Designing a nanobody against an HPr family phosphocarrier protein

The target is an HPr family protein from Eubacteriales, a small phosphoryl carrier of the kind bacteria use in sugar uptake. The site is mostly helical, taking in target residues from R17 to Q28 and from Q72 to I84, along with L47 and the nearby loops.

Target sequence: MKEYTYQVKNELGMHARPAGMFVKLAKQSQSVIEIQKGDKKVNVSRLLAVMGMGIRQGDTITLTVDGPDEEQVFPEVQKVCDEIL

The binder is a nanobody of 125 residues, numbered sequentially along the chain rather than by an antibody scheme.

Starting sequence: QVQLVETGGGLVQTGGSLRLSCKASGRTSFVFAFGWFRQAPGKERDFVAKISVIGGSTTYADSVKGRFTISRDNASNMVYLLMNNLKPEDTAVYYCAAEDLLYGTDSDEDEYHYWGQGTQVTVSS

The two are predicted to dock like this:
């Protein structure tokens, strides 16, 4: 299992574009990708649940990647955070 | 932002082989799939083959299974289509395409955001 903690920089927060990118990564991978904010933890394949988390600029979130291809998937998750969020 | 350039097209006899190449350049970091498509004169563009960046899985149209092979070289950003046992019905302009996470939707459907200009493959009787 790989874990990445990130403070959101994008002023739109977790809007449809980054949420959709995480959905696409989850569907292309054999790993479970989850996002956590405080007590809320959601599988990123669930687009509406991710968007319903209320993730805003400045929030601290944690992404986890756990599965057989996590070593290949995790850098892609980090890139979405670093370059889009 | 991503440029795709196809090469390797040409004239070949029935039963022959040809290898197409597609060079991807520009901001390729969010490209997560490549595809080959073809368009015969007067026909719609048809899917040929797809390769995923993560894991390298491949998908083929039924009409080319067992004859065509898609492959990718990460180091050179090259995508290939090896075409064996060519038939006159394979005659078409062949396009390389790429799917990019930056422009992805929440849809399960494949969306190809970048396209090459195409390379002609002509298979004679």
């Amino acid at each position: 299992m790989k874990e990445y903690t990130y403070q959101v920089k994008n002023e739109l927060g977790m809007h449809a574009r980054p949420a959709g990118m995480f959905v696409k990564l989850a569907k292309q991978s054999q790993s479970v990708i989850e996002i956590q904010k405080g007590d809320k933890k959601v599988n990123v394949s669930r687009l509406l649940a991710v968007m319903g988390m209320g993730i805003r600029q400045g929030d601290t979130i944690t992404l986890t990647v756990d599965g057989p291809d996590e070593e290949q998937v995790f850098p892609e998750v980090q890139k979405v955070c670093d370059e889009i969020l | 932002q991503v440029q795709l350039v196809e090469t390797g097209g040409g004239l070949v006899q029935t039963g022959g082989s040809l290898r197409l190449s597609c060079k991807a350049s520009g901001r390729t970091s969010f490209v997560f799939a490549f595809g080959w498509f073809r368009q015969a004169p007067g026909k719609e563009r048809d899917f040929v083959a797809k390769i995923s960046v993560i894991g390298g899985s491949t998908t083929y149209a039924d009409s080319v299974k067992g004859r065509f092979t898609i492959s990718r070289d990460n180091a050179s950003n090259m995508v290939y289509l090896l075409m064996n046992n060519l038939k006159p019905e394979d005659t078409a302009v062949y396009y390389c395409a790429a799917e990019d996470l930056l422009y992805g939707t929440d849809s399960d459907e494949d969306e190809y955001h970048y396209w090459g200009q195409g390379t002609q493959v002509t298979v004679s009787s």

Every structure and outcome here comes from computer prediction, not from an assay. Each step mutates the best design so far and is compared with it.

The first step, F30→V/I54→F, makes the modelled interface deteriorate. In CDR1, the binder's F30 rests against target M21, K79, V80, E83 and I84, while I54 in CDR2 lies against target Q72 and E76. The variant has no reliable placement on the target. Valine may be too small to replace the ring, or phenylalanine too bulky at 54, but the pair cannot tell us which matters.

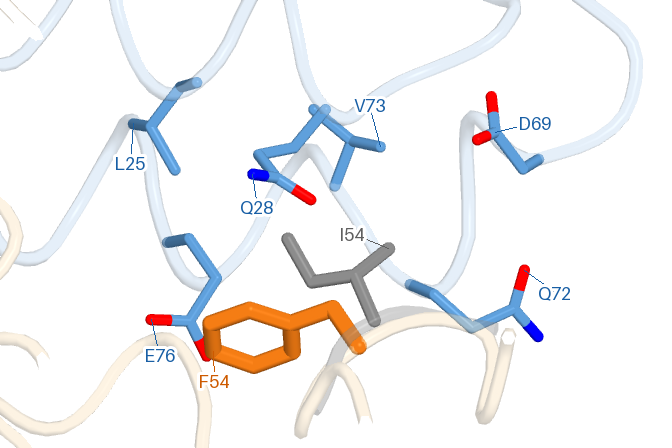
I54→F, laid onto the earlier design's pose near target Q72, V73 and E76, with the old side chain gray, the new one orange and target residues blue. Here and below, any dashes link polar atoms that lie close in one sampled model; the description keeps to bonds found in a majority of the models.

With L102→F in CDR3, the modelled interface deteriorates. The leucine sits against target M21 and I84, and the phenylalanine variant cannot be positioned with confidence. Both side chains are hydrophobic, so the likely problem is the shape of a larger, rigid ring.

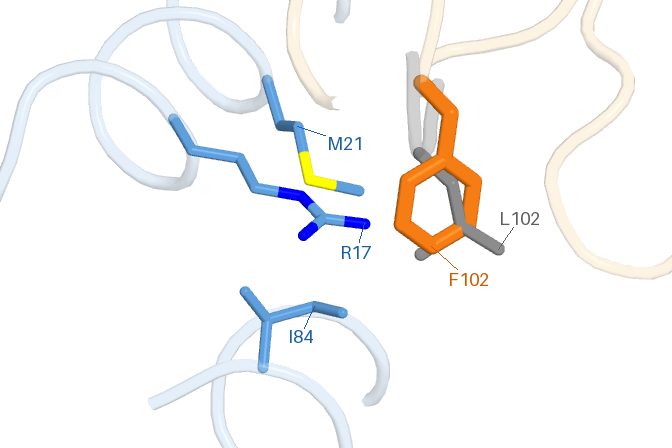
L102→F, shown with target R17, M21 and I84.

G55→T in CDR2 leaves the modelled interface about the same. The glycine has no consistent contact with the target, and the variant's placement is too uncertain to show whether threonine finds one. The starting design stays.

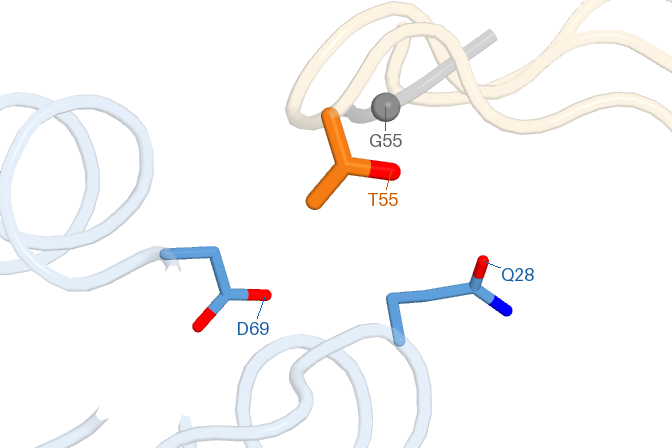
G55→T, shown with target Q28 and D69.

Next comes K50→E, also in CDR2, and the modelled interface deteriorates. The lysine only grazes target Q28, yet reversing its charge leaves no dependable pose. So faint a contact does not explain the loss.

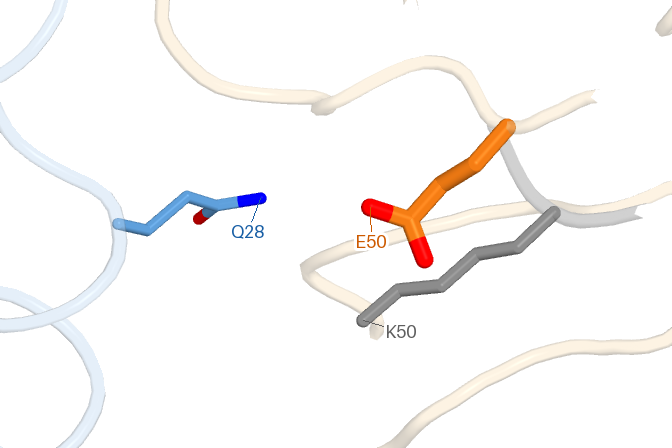
K50→E, shown with target Q28.

The modelled interface deteriorates under D108→V in CDR3. The aspartate forms a salt bridge with target K27, which an uncharged valine cannot do, and the binder's position becomes uncertain. This suggests that a well-placed carboxylate matters here.

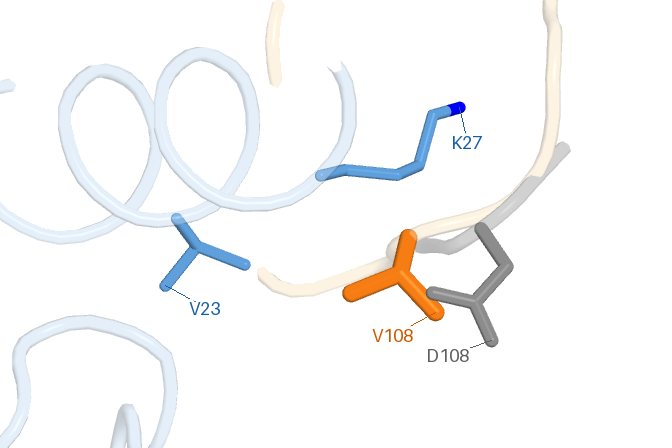
D108→V, shown with target V23 and K27.

S52→N/G55→T changes two CDR2 positions, and the modelled interface improves. Neither original residue holds a steady contact. Now N52 brushes target Q28 and T55 brushes Q28 and D69, although the binder's E99 in CDR3 loses its salt bridge to target K24. Since G55→T alone made little difference, the gain seems to need the asparagine, by itself or together with the threonine. Both mutations are carried forward.

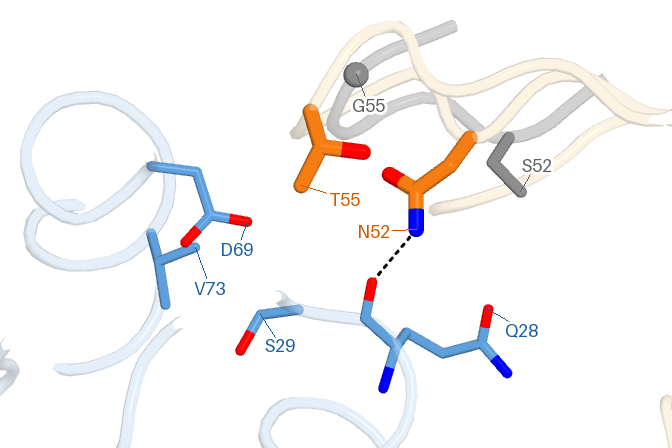
S52→N/G55→T, shown with target Q28, S29, D69 and V73.

On this new background, T55→R improves the modelled interface. Where threonine only skimmed target Q28 and D69, arginine lies against Q30, hydrogen bonds to it and forms a salt bridge with D69. Its length and positive charge appear well suited to these polar and acidic loop residues. R55 joins the best design so far.

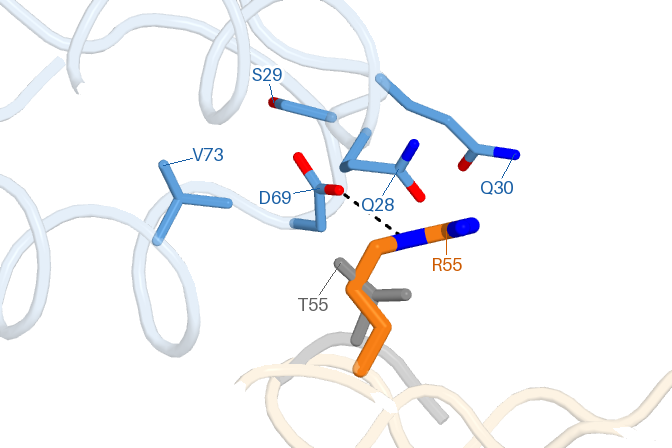
T55→R, shown with target Q28, S29, Q30, D69 and V73.

After D106→N in CDR3, the modelled interface is essentially unchanged. Like the aspartate, the asparagine has a backbone hydrogen bond to target K27 and rests against L47, and it adds a further hydrogen bond to K27 without clear benefit. The two residues have nearly the same shape, so the charge seems dispensable here. D106 is retained.

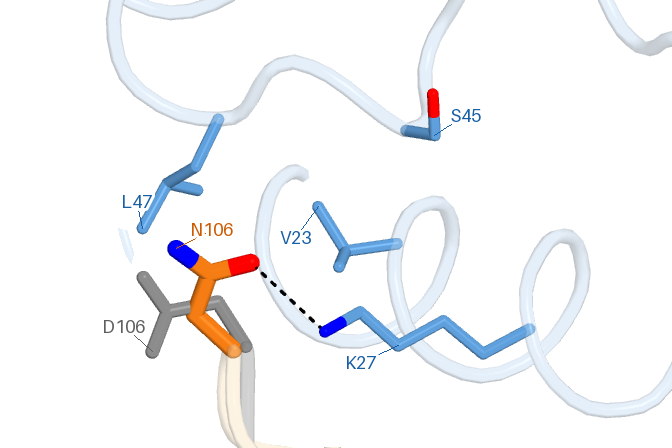
D106→N, shown with target V23, K27, S45 and L47.

One residue along, S107→A makes the modelled interface deteriorate sharply. The backbone hydrogen bond at 107 moves from target K24 to K27, and the binder's D106 loses its hold on both K27 and L47. The mutation removes only a hydroxyl, so that group may help set the shape of the loop. A residue that contacts the target through its backbone can still depend on its side chain.

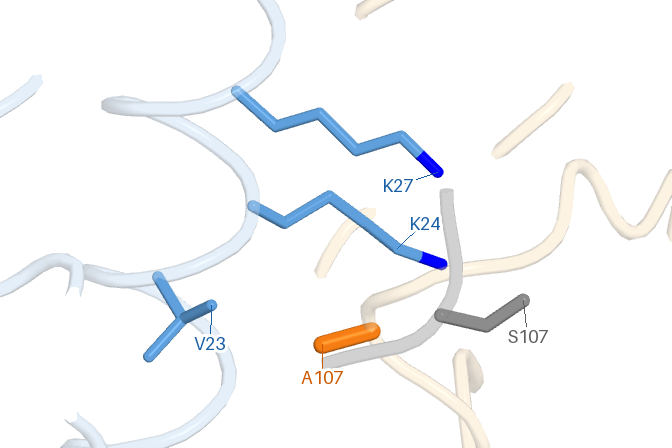
S107→A, shown with target V23, K24 and K27.

F32→L/D106→Q brings a large deterioration in the modelled interface. Beforehand, the binder's F32 in CDR1 lies against target K24 and Q28, and D106 engages K27 and L47. Afterward there is no trustworthy pose. Losing the charge at 106 was tolerated with asparagine, which leaves the missing ring at 32 and the longer side chain at 106 as likely causes that this step cannot separate.

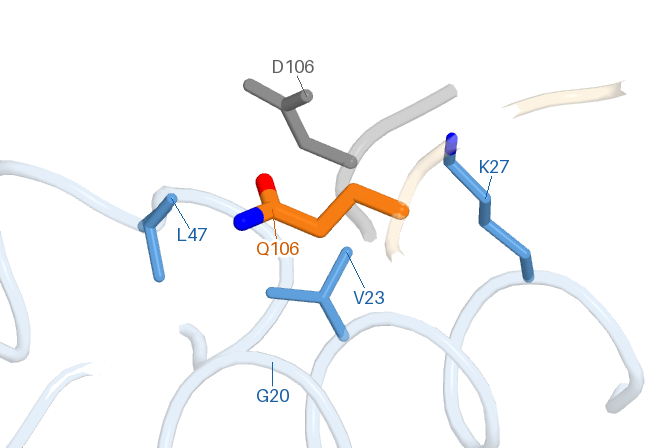
D106→Q, shown with target G20, V23, K27 and L47.

Under F32→Q/K50→Y, the modelled interface deteriorates severely. A polar amide replaces the ring that lay against target K24 and Q28, and a bulky aromatic replaces the lysine at the edge of Q28. The variant cannot be placed reliably, and either mutation could be responsible.

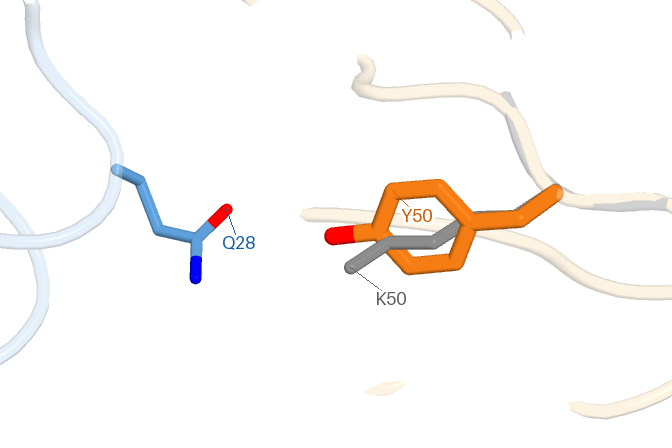
K50→Y, laid onto the earlier design's pose beside target Q28.

The next step is K50→Y alone, and the modelled interface deteriorates steeply, with no settled pose. Tyrosine is thus enough to cause a large loss, so the previous step tells us little about F32. Both glutamate and tyrosine do worse than lysine, despite its faint contact with target Q28. Its positive charge or slender shape may support the binder's own loops, though the contacts do not show this.

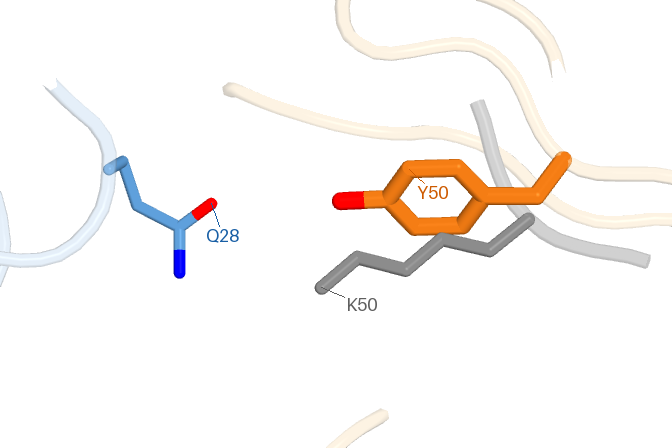
K50→Y on its own, shown with target Q28.

D108→E keeps the negative charge, and the modelled interface deteriorates. The salt bridge with target K27 fades to a marginal contact, and the binder's S107 loses its backbone hydrogen bond to target K24. Valine lacks the carboxylate and glutamate carries it one carbon farther out, so this position appears to need both the charge and the length of aspartate.

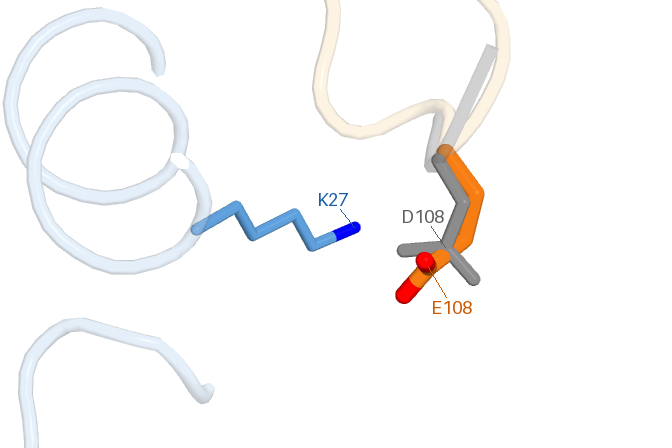
D108→E, shown with target K27.

With A33→Q in CDR1, the modelled interface improves greatly. Alanine has no consistent target contact, and glutamine only just reaches target Q28, which seems too little to explain the gain. Elsewhere, however, the salt bridge between the binder's E99 and target K24 returns. The glutamine may act indirectly, helping to seat the neighbouring loops. Q33 is carried forward.

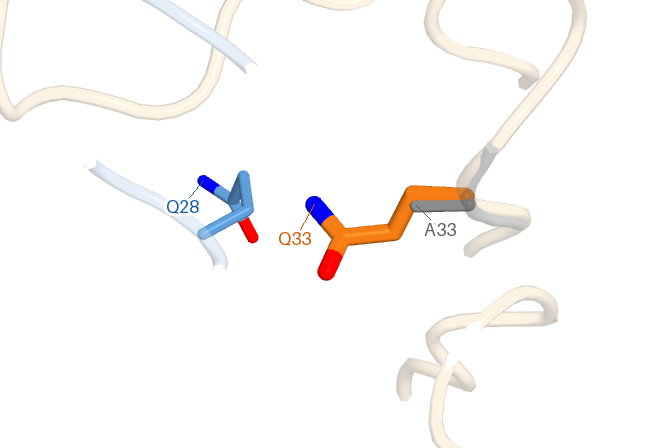
A33→Q, shown with target Q28.

G104→E in CDR3 causes the modelled interface to deteriorate markedly. The glycine lightly touches target G20, M21 and K24, whereas the glutamate grazes only G20. The binder's D100 and Y103 gain backbone hydrogen bonds to target K24, but L101 leaves M21, and D106 and S107 lose their backbone bonds to K27 and K24. The loop probably needs the small size or flexibility of glycine to lie this close to the helix, and the new bonds do not make up for the rearrangement.

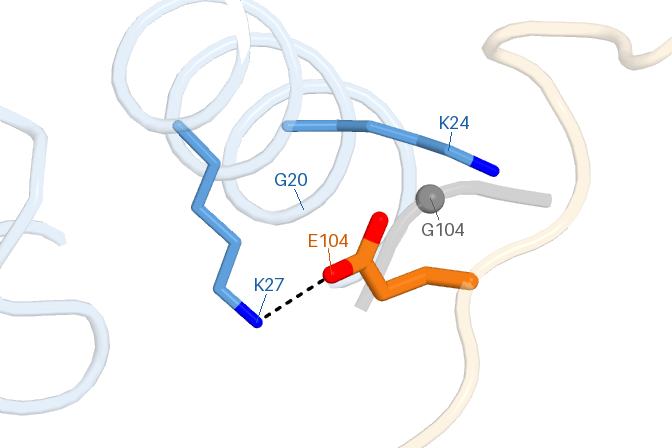
G104→E, shown with target G20, K24 and K27.

When the binder's CDR1 takes S29→P, the modelled interface deteriorates. The backbone hydrogen bond to target K79 is present with either residue, so the contacts do not account for the result. Proline restricts the backbone and might strain the loop next to F30. The serine stays.

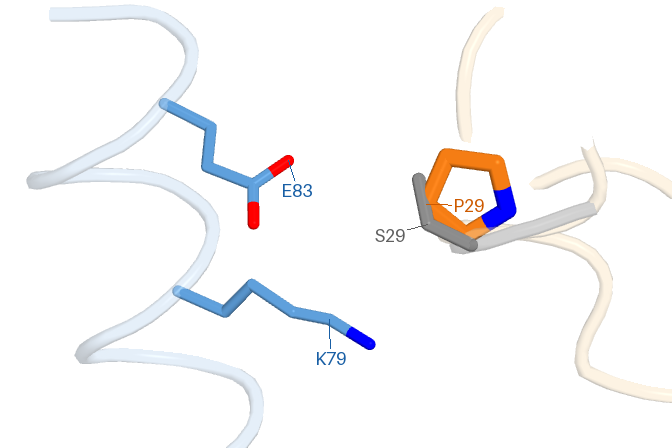
Binder S29→P, shown with target K79 and E83.

The best design overall carries A33→Q/S52→N/G55→R. Its modelled interface is far better than that of the start, and is predicted with confidence. In this complex, the binder's N52 hydrogen bonds to target Q28, I54 reaches V73 as well as Q72 and E76, and L102 rests on M21 but no longer on I84.

Final sequence: QVQLVETGGGLVQTGGSLRLSCKASGRTSFVFQFGWFRQAPGKERDFVAKINVIRGSTTYADSVKGRFTISRDNASNMVYLLMNNLKPEDTAVYYCAAEDLLYGTDSDEDEYHYWGQGTQVTVSS

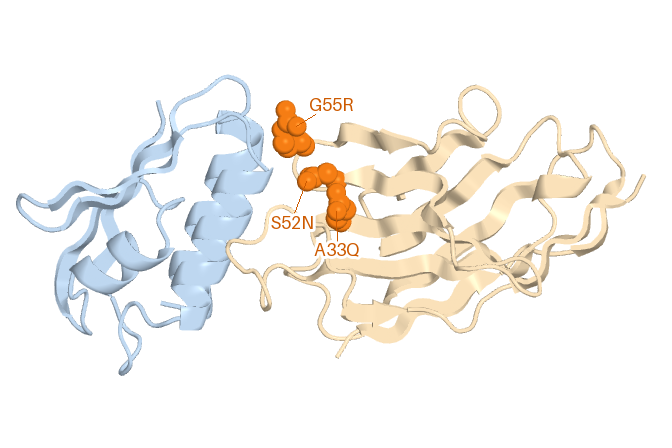
The whole final complex, with the target pale blue, the binder pale orange and the side chains that differ from the start as orange spheres.

What, then, does this target want from a binder? The predictions favor hydrophobic side chains around target M21, supplied by the binder's F30, L101 and L102, with leucine preferred to phenylalanine at 102. F32 covers target K24 and Q28, and I54 lies along the helix bearing Q72 to E76. F30, F32 and I54 were changed only in paired mutations, so their individual requirements remain open.

Around this patch, the predictions favor complementary charges of the proper reach: binder E99 for target K24, aspartate at 108 for target K27, and arginine at 55 for target Q30 and D69. Near target Q28 they favor the amides of binder Q33 and N52, the latter tested only alongside a change at 55. Position 106, beside target K27 and L47, accepts either aspartate or asparagine.

The mutations to avoid, by these predictions, include glutamate or tyrosine in place of binder K50, valine or glutamate at 108, and proline at 29. Above all in CDR3, the models favor keeping G104 and S107, small residues that appear to hold the loop where its backbone can meet target K24 and K27.